Engineer: The target is a DNA packaging protein: MIISIEEGRNALRVDGDYNDDIIKPLIESIPEYLYLTTGHDWDDGKETHPLAKTTAKFVLQLWFDPQTDDSIRLKRTIDGLLVSLTALGRTQNG

The starting design is a 91-residue minibinder: NSLNMTKKEQIKLLKKLLGEVEKIEREMSDLDYLYVIFAEVKANFPDLADKVSAVVIEFAYVAMGGNDPKELKVVFDKLKSIIEKKIKELS

Where do they meet?

Analyst: The binder's second and third helices lie against a mostly helical target surface that includes Leu51, Phe58, Leu81 and Leu88. Every structure and outcome here comes from prediction, not laboratory measurement.

Engineer: Take a binder mutant with glutamine in place of Phe38, tyrosine in place of Asp50 and aspartate in place of Met64.

Analyst: The modelled interface deteriorates sharply, and the pose shifts. Met64 lies against target Phe58, Arg73, Leu74 and Thr77; aspartate instead meets target Pro50 and Lys53. Tyr50 loses the hydrogen bond to target His49, and Gln38 only grazes the surface. No single change can be blamed.

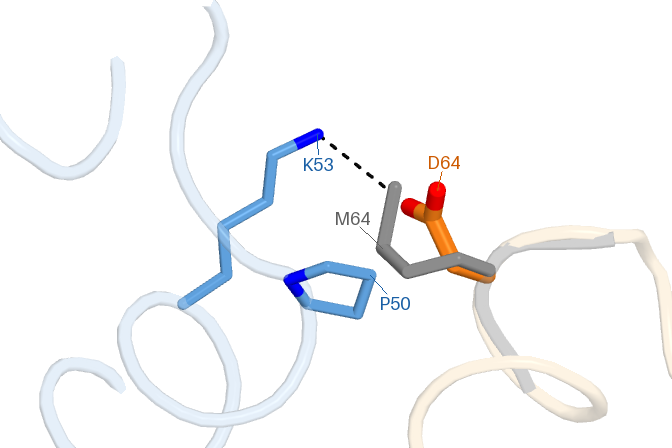
Aspartate in place of Met64 near target Pro50 and Lys53, with the old binder overlaid on the new pose, the old side chain gray, the new orange and target residues blue. In every panel, a dashed line is a polar contact in that particular model; only those that persist from model to model count as bonds in the text.

Engineer: What about phenylalanine in place of Val56?

Analyst: It is predicted to be strongly deleterious. Valine fits against target Leu51 and Ser84, whereas this mutant cannot be placed reliably. The ring is probably too bulky.

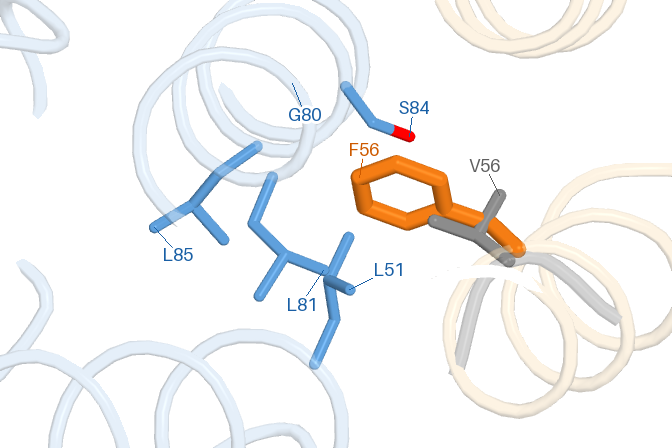
Phenylalanine in place of Val56, overlaid on the earlier pose, near target Leu51, Leu81 and Ser84.

Engineer: Arginine in place of the binder's Glu84?

Analyst: The charge reversal is predicted to be neutral, so the starting design stays. Neither residue makes lasting target contact from the fourth helix.

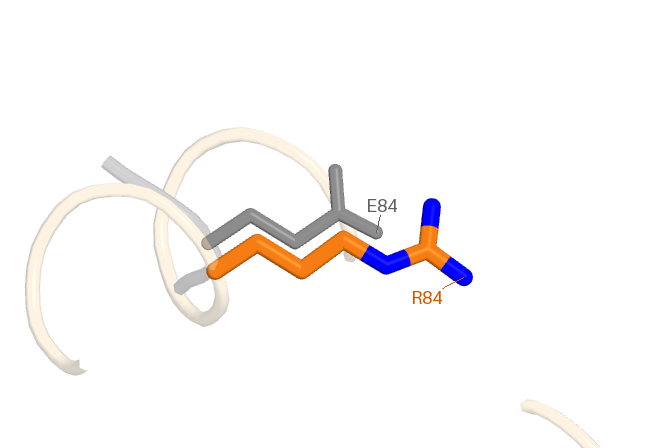
Arginine in place of Glu84, with no target residue close enough to draw.

Engineer: And valine in place of Ser53?

Analyst: That is computed to be unfavorable. The side chain trades target Leu51 for His49, while binder Asp50 loses its His49 hydrogen bond and Val56 leaves Leu51. Branching here may displace the neighbors.

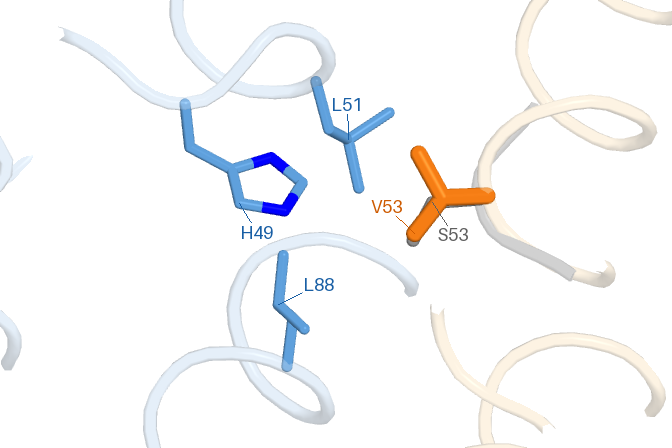
Valine in place of Ser53, beside target His49 and Leu51.

Engineer: How does serine in place of Asp32 fare?

Analyst: It is inferior by the score. Aspartate forms a salt bridge with target Arg76, which short, uncharged serine cannot replace.

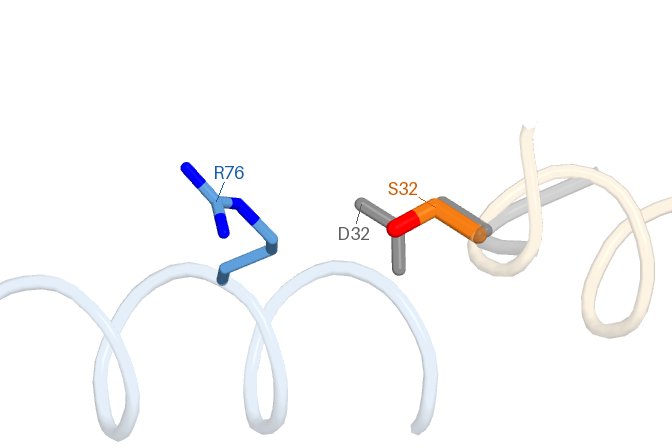
Serine in place of Asp32, with target Arg76.

Engineer: Arginine in place of Lys42?

Analyst: The modelled interface deteriorates greatly. Arginine keeps lysine's hydrogen bonds to target Ser84 and its contact with Leu88, but binder Asp50, Ser53 and Val56 each lose a partner. The larger headgroup may unsettle the adjacent helix.

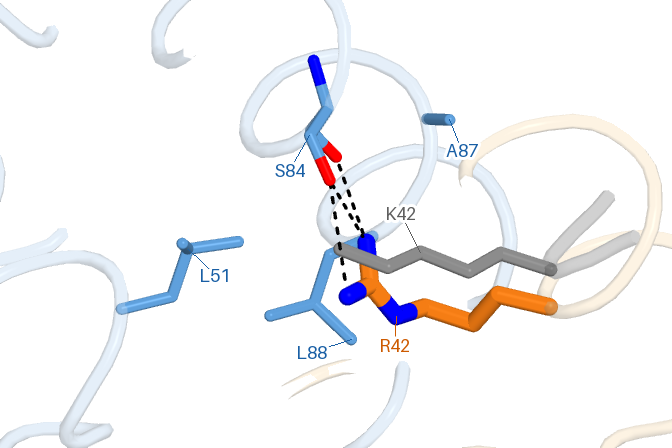
Arginine in place of Lys42, near target Ser84 and Leu88.

Engineer: Consider asparagine in place of Asp50, threonine in place of Val56 and isoleucine in place of Leu79.

Analyst: The modelled interface improves, making this the running best. Asn50 retains the bond to target His49, Thr56 keeps Leu51 but releases Ser84, and position 79 stays out of contact. Binder Ala39 gains target Val83, while Lys42 loses its bond to the Ser84 backbone. The contacts don't single out a cause.

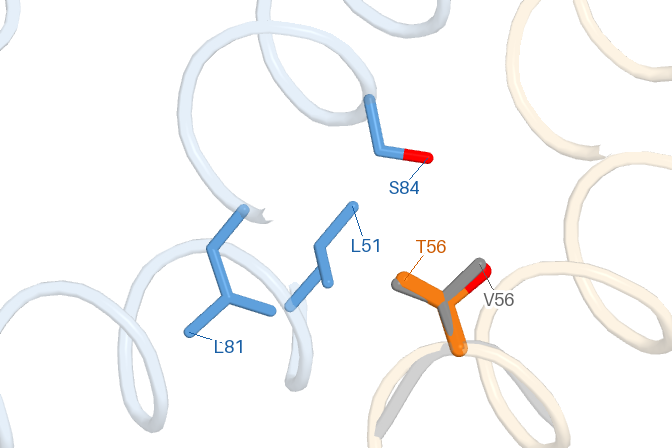
Threonine in place of Val56, among target Leu51, Leu81 and Ser84.

Engineer: On that design, valine in place of Tyr35?

Analyst: It is far inferior by the score. Tyrosine spans target Gly80 and Leu81; valine reaches only Gly80. Glycine leaves an open patch that a broad ring probably covers better.

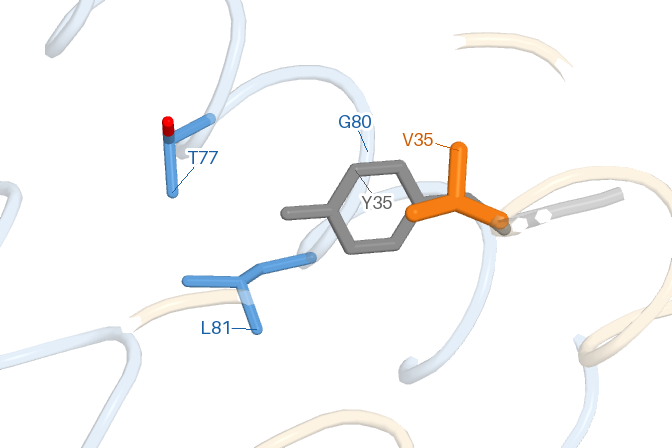
Valine in place of Tyr35, near target Gly80 and Leu81.

Engineer: Glutamine in place of Asp32, leucine in place of Tyr35 and tryptophan in place of Met64?

Analyst: The combination is computed to be highly unfavorable, with no dependable binding arrangement. Asp32 by now only brushes target Arg76, so losing the tyrosine ring or crowding methionine's site seems more likely responsible.

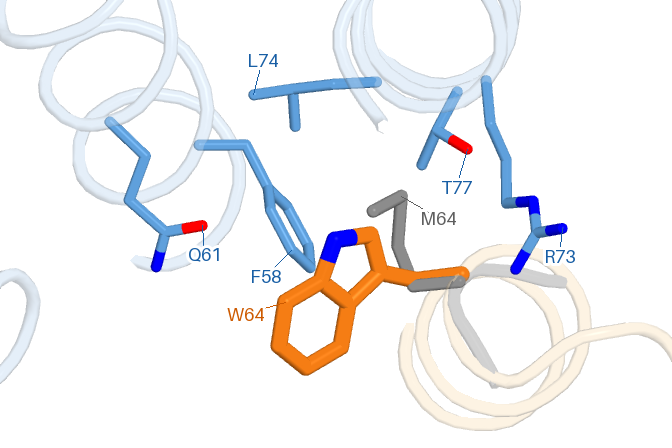
Tryptophan in place of Met64, overlaid on the earlier pose, near target Phe58, Arg73 and Leu74.

Engineer: Glutamine in place of Ala39, phenylalanine in place of Ala49 and serine in place of Met64?

Analyst: These are predicted to be severely deleterious together, and the binder's placement is uncertain. The changes enlarge alanines beside target Val83 and Leu88 and remove methionine's nonpolar reach; any could matter.

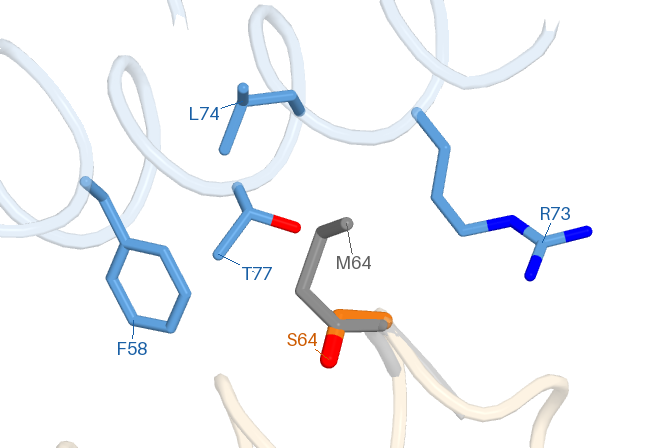
Serine in place of Met64, overlaid on the earlier pose, near target Phe58, Leu74 and Thr77.

Engineer: Serine in place of Ala39, tyrosine in place of Ala63 and glutamine in place of Gly65?

Analyst: The modelled interface deteriorates. Ser39 adds a hydrogen bond to the target's Val83 backbone and Tyr63 leans on Arg73, but Gln65 has no stable partner and binder Ser53 leaves target Leu51. Added contacts do not guarantee a better prediction.

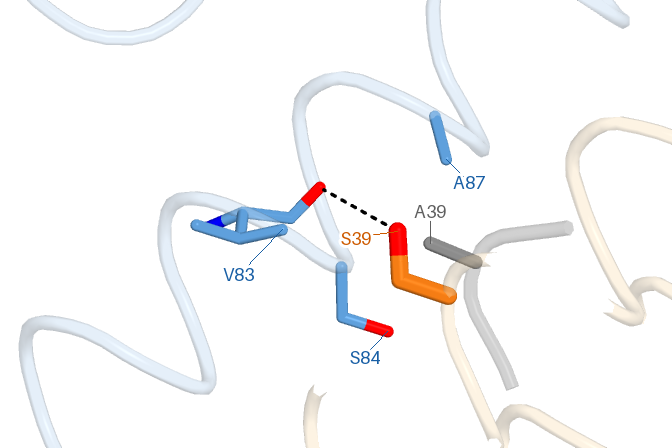
Serine in place of Ala39, beside target Val83, Ser84 and Ala87.

Engineer: What does glycine in place of Ala60 do?

Analyst: It is computed to be unfavorable. Alanine's methyl rests on target Leu81, while glycine only skims Phe58 and Thr77. It probably leaves a gap and may loosen the helix.

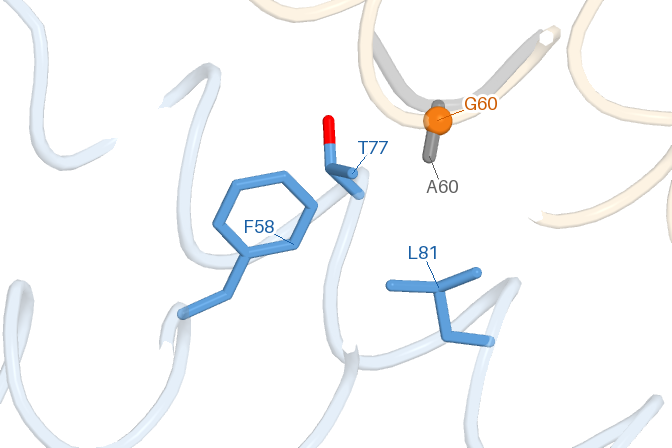
Glycine in place of Ala60, near target Phe58, Thr77 and Leu81.

Engineer: Isoleucine in place of Lys42?

Analyst: This mutant is superior by the score and becomes the running best. It gives up lysine's hydrogen bond to target Ser84, keeps Leu88 and adds Ala87. That nonpolar patch seems to suit a compact hydrocarbon better than a long, charged chain.

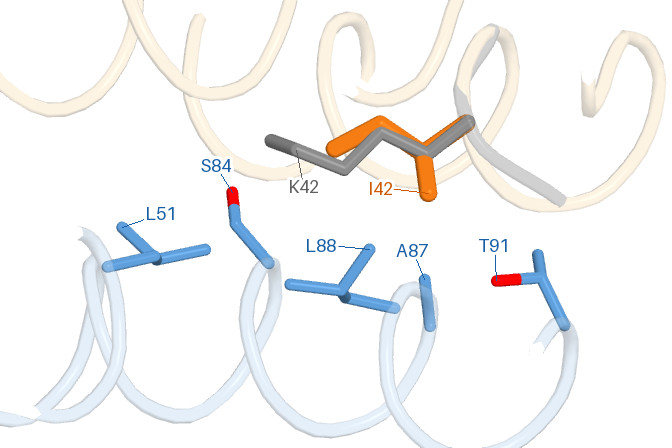
Isoleucine in place of Lys42, near target Ser84, Ala87 and Leu88.

Engineer: With that carried forward, leucine in place of Phe38, leucine in place of Ile57 and proline in place of Ala60?

Analyst: The set is predicted to be strongly deleterious. Leu38 is out of contact, Leu57 keeps target Pro50, Leu51 and Thr54, and Pro60 adds Phe58. However, the binder loses hydrogen bonds to target His49 and Ser84. Proline may distort the third helix, though its effect isn't isolated.

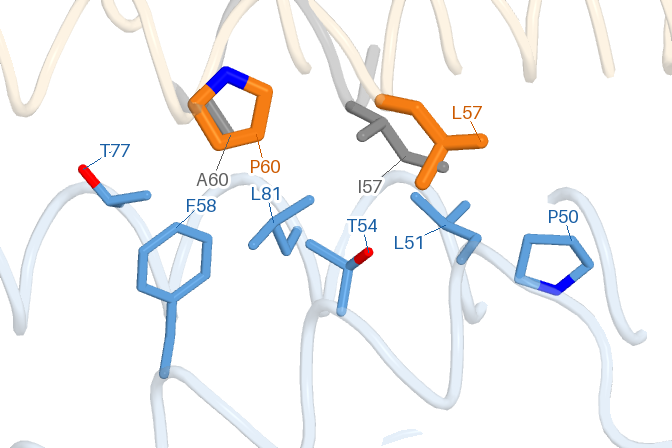
Leucine in place of Ile57 and proline in place of Ala60, near target Leu51, Thr54, Phe58 and Leu81.

Engineer: Arginine in place of Tyr35?

Analyst: It is inferior by the score. Arginine keeps target Gly80 but loses Leu81 and the bond from the binder's backbone to Ser84. Length apparently cannot substitute for the ring.

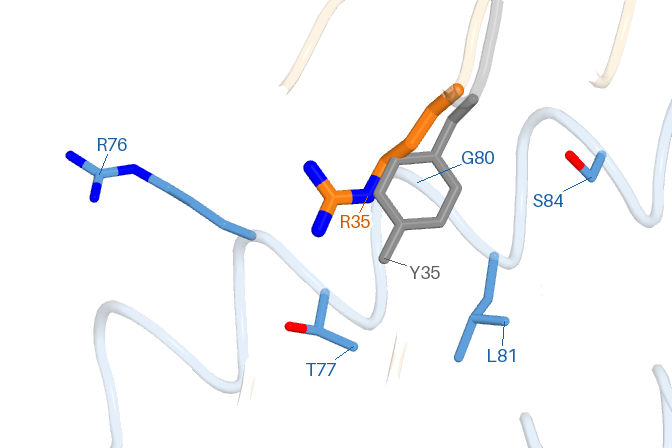
Arginine in place of Tyr35, near target Gly80, Leu81 and Ser84.

Engineer: Phenylalanine in place of Tyr61?

Analyst: The modelled interface is essentially unchanged, so tyrosine stays. Both rings contact target Thr54 and Phe58, suggesting the hydroxyl contributes little.

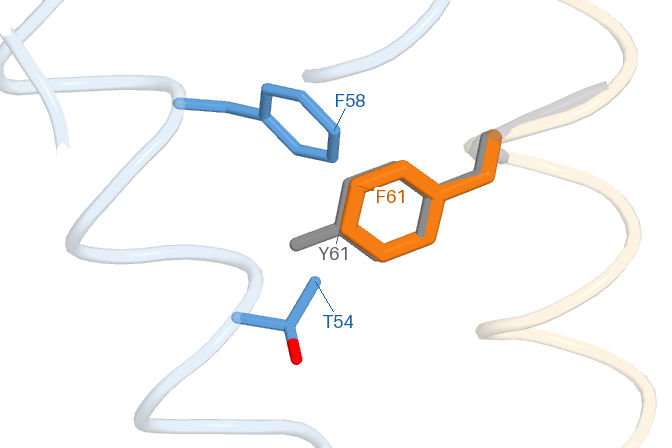
Phenylalanine in place of Tyr61, beside target Thr54 and Phe58.

Engineer: Leucine in place of Ile42, glutamine in place of Ile57 and phenylalanine in place of Met64?

Analyst: Together they are computed to be unfavorable. Leu42 trades target Ala87 for Ser84, Gln57 adds a hydrogen bond to Thr54, and Phe64 exchanges Thr77 for target Gln61 and Asp70. Binder Asn50 loses His49. The polar glutamine may suit its largely nonpolar surroundings poorly, but the causes are entangled.

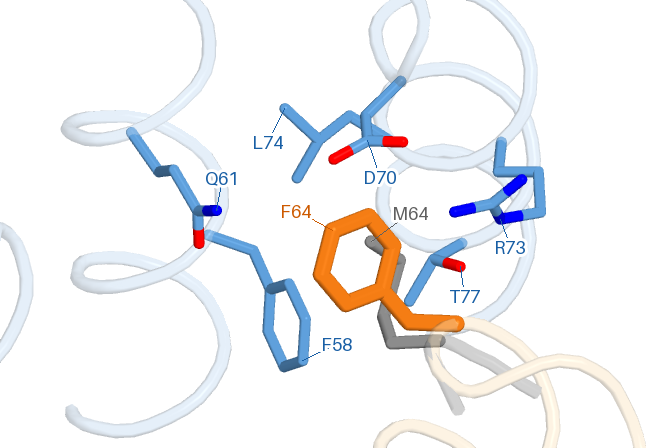
Phenylalanine in place of Met64, among target Phe58, Gln61, Asp70 and Arg73.

Engineer: Which design is best overall?

Analyst: The one carrying Ile42, Asn50, Thr56 and Ile79, far superior to the start by the score and with a confidently predicted interface: NSLNMTKKEQIKLLKKLLGEVEKIEREMSDLDYLYVIFAEVIANFPDLANKVSAVTIEFAYVAMGGNDPKELKVVFDKIKSIIEKKIKELS

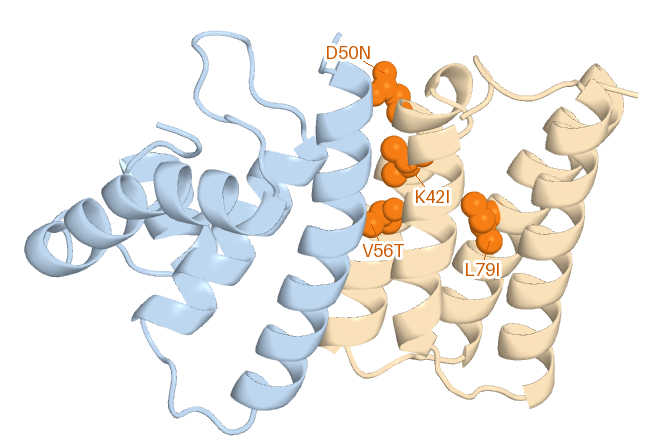
The final complex, with the target pale blue, the binder pale orange and side chains differing from the start as orange spheres.

Engineer: What does this target want from a binder?

Analyst: The predictions favor mostly nonpolar, closely fitted side chains on two helices. On the second helix, they favor Tyr35's ring over target Gly80 and Leu81, and Ile42 against Ala87 and Leu88, with small Ala39 beside Val83. On the third, binder Asn50 bonds to target His49, modest Ser53 and Thr56 flank Leu51, Ile57 covers Pro50 through Thr54, and Ala60 meets Leu81. Either tyrosine or phenylalanine serves at 61. Met64 reaches target Phe58, Arg73, Leu74 and Thr77; every mutant replacing it fares worse, although each carries other changes.

The predictions argue against bulk at 56, valine at 53, arginine at 42, losing the ring at 35, serine at 32, and glycine or probably proline at 60.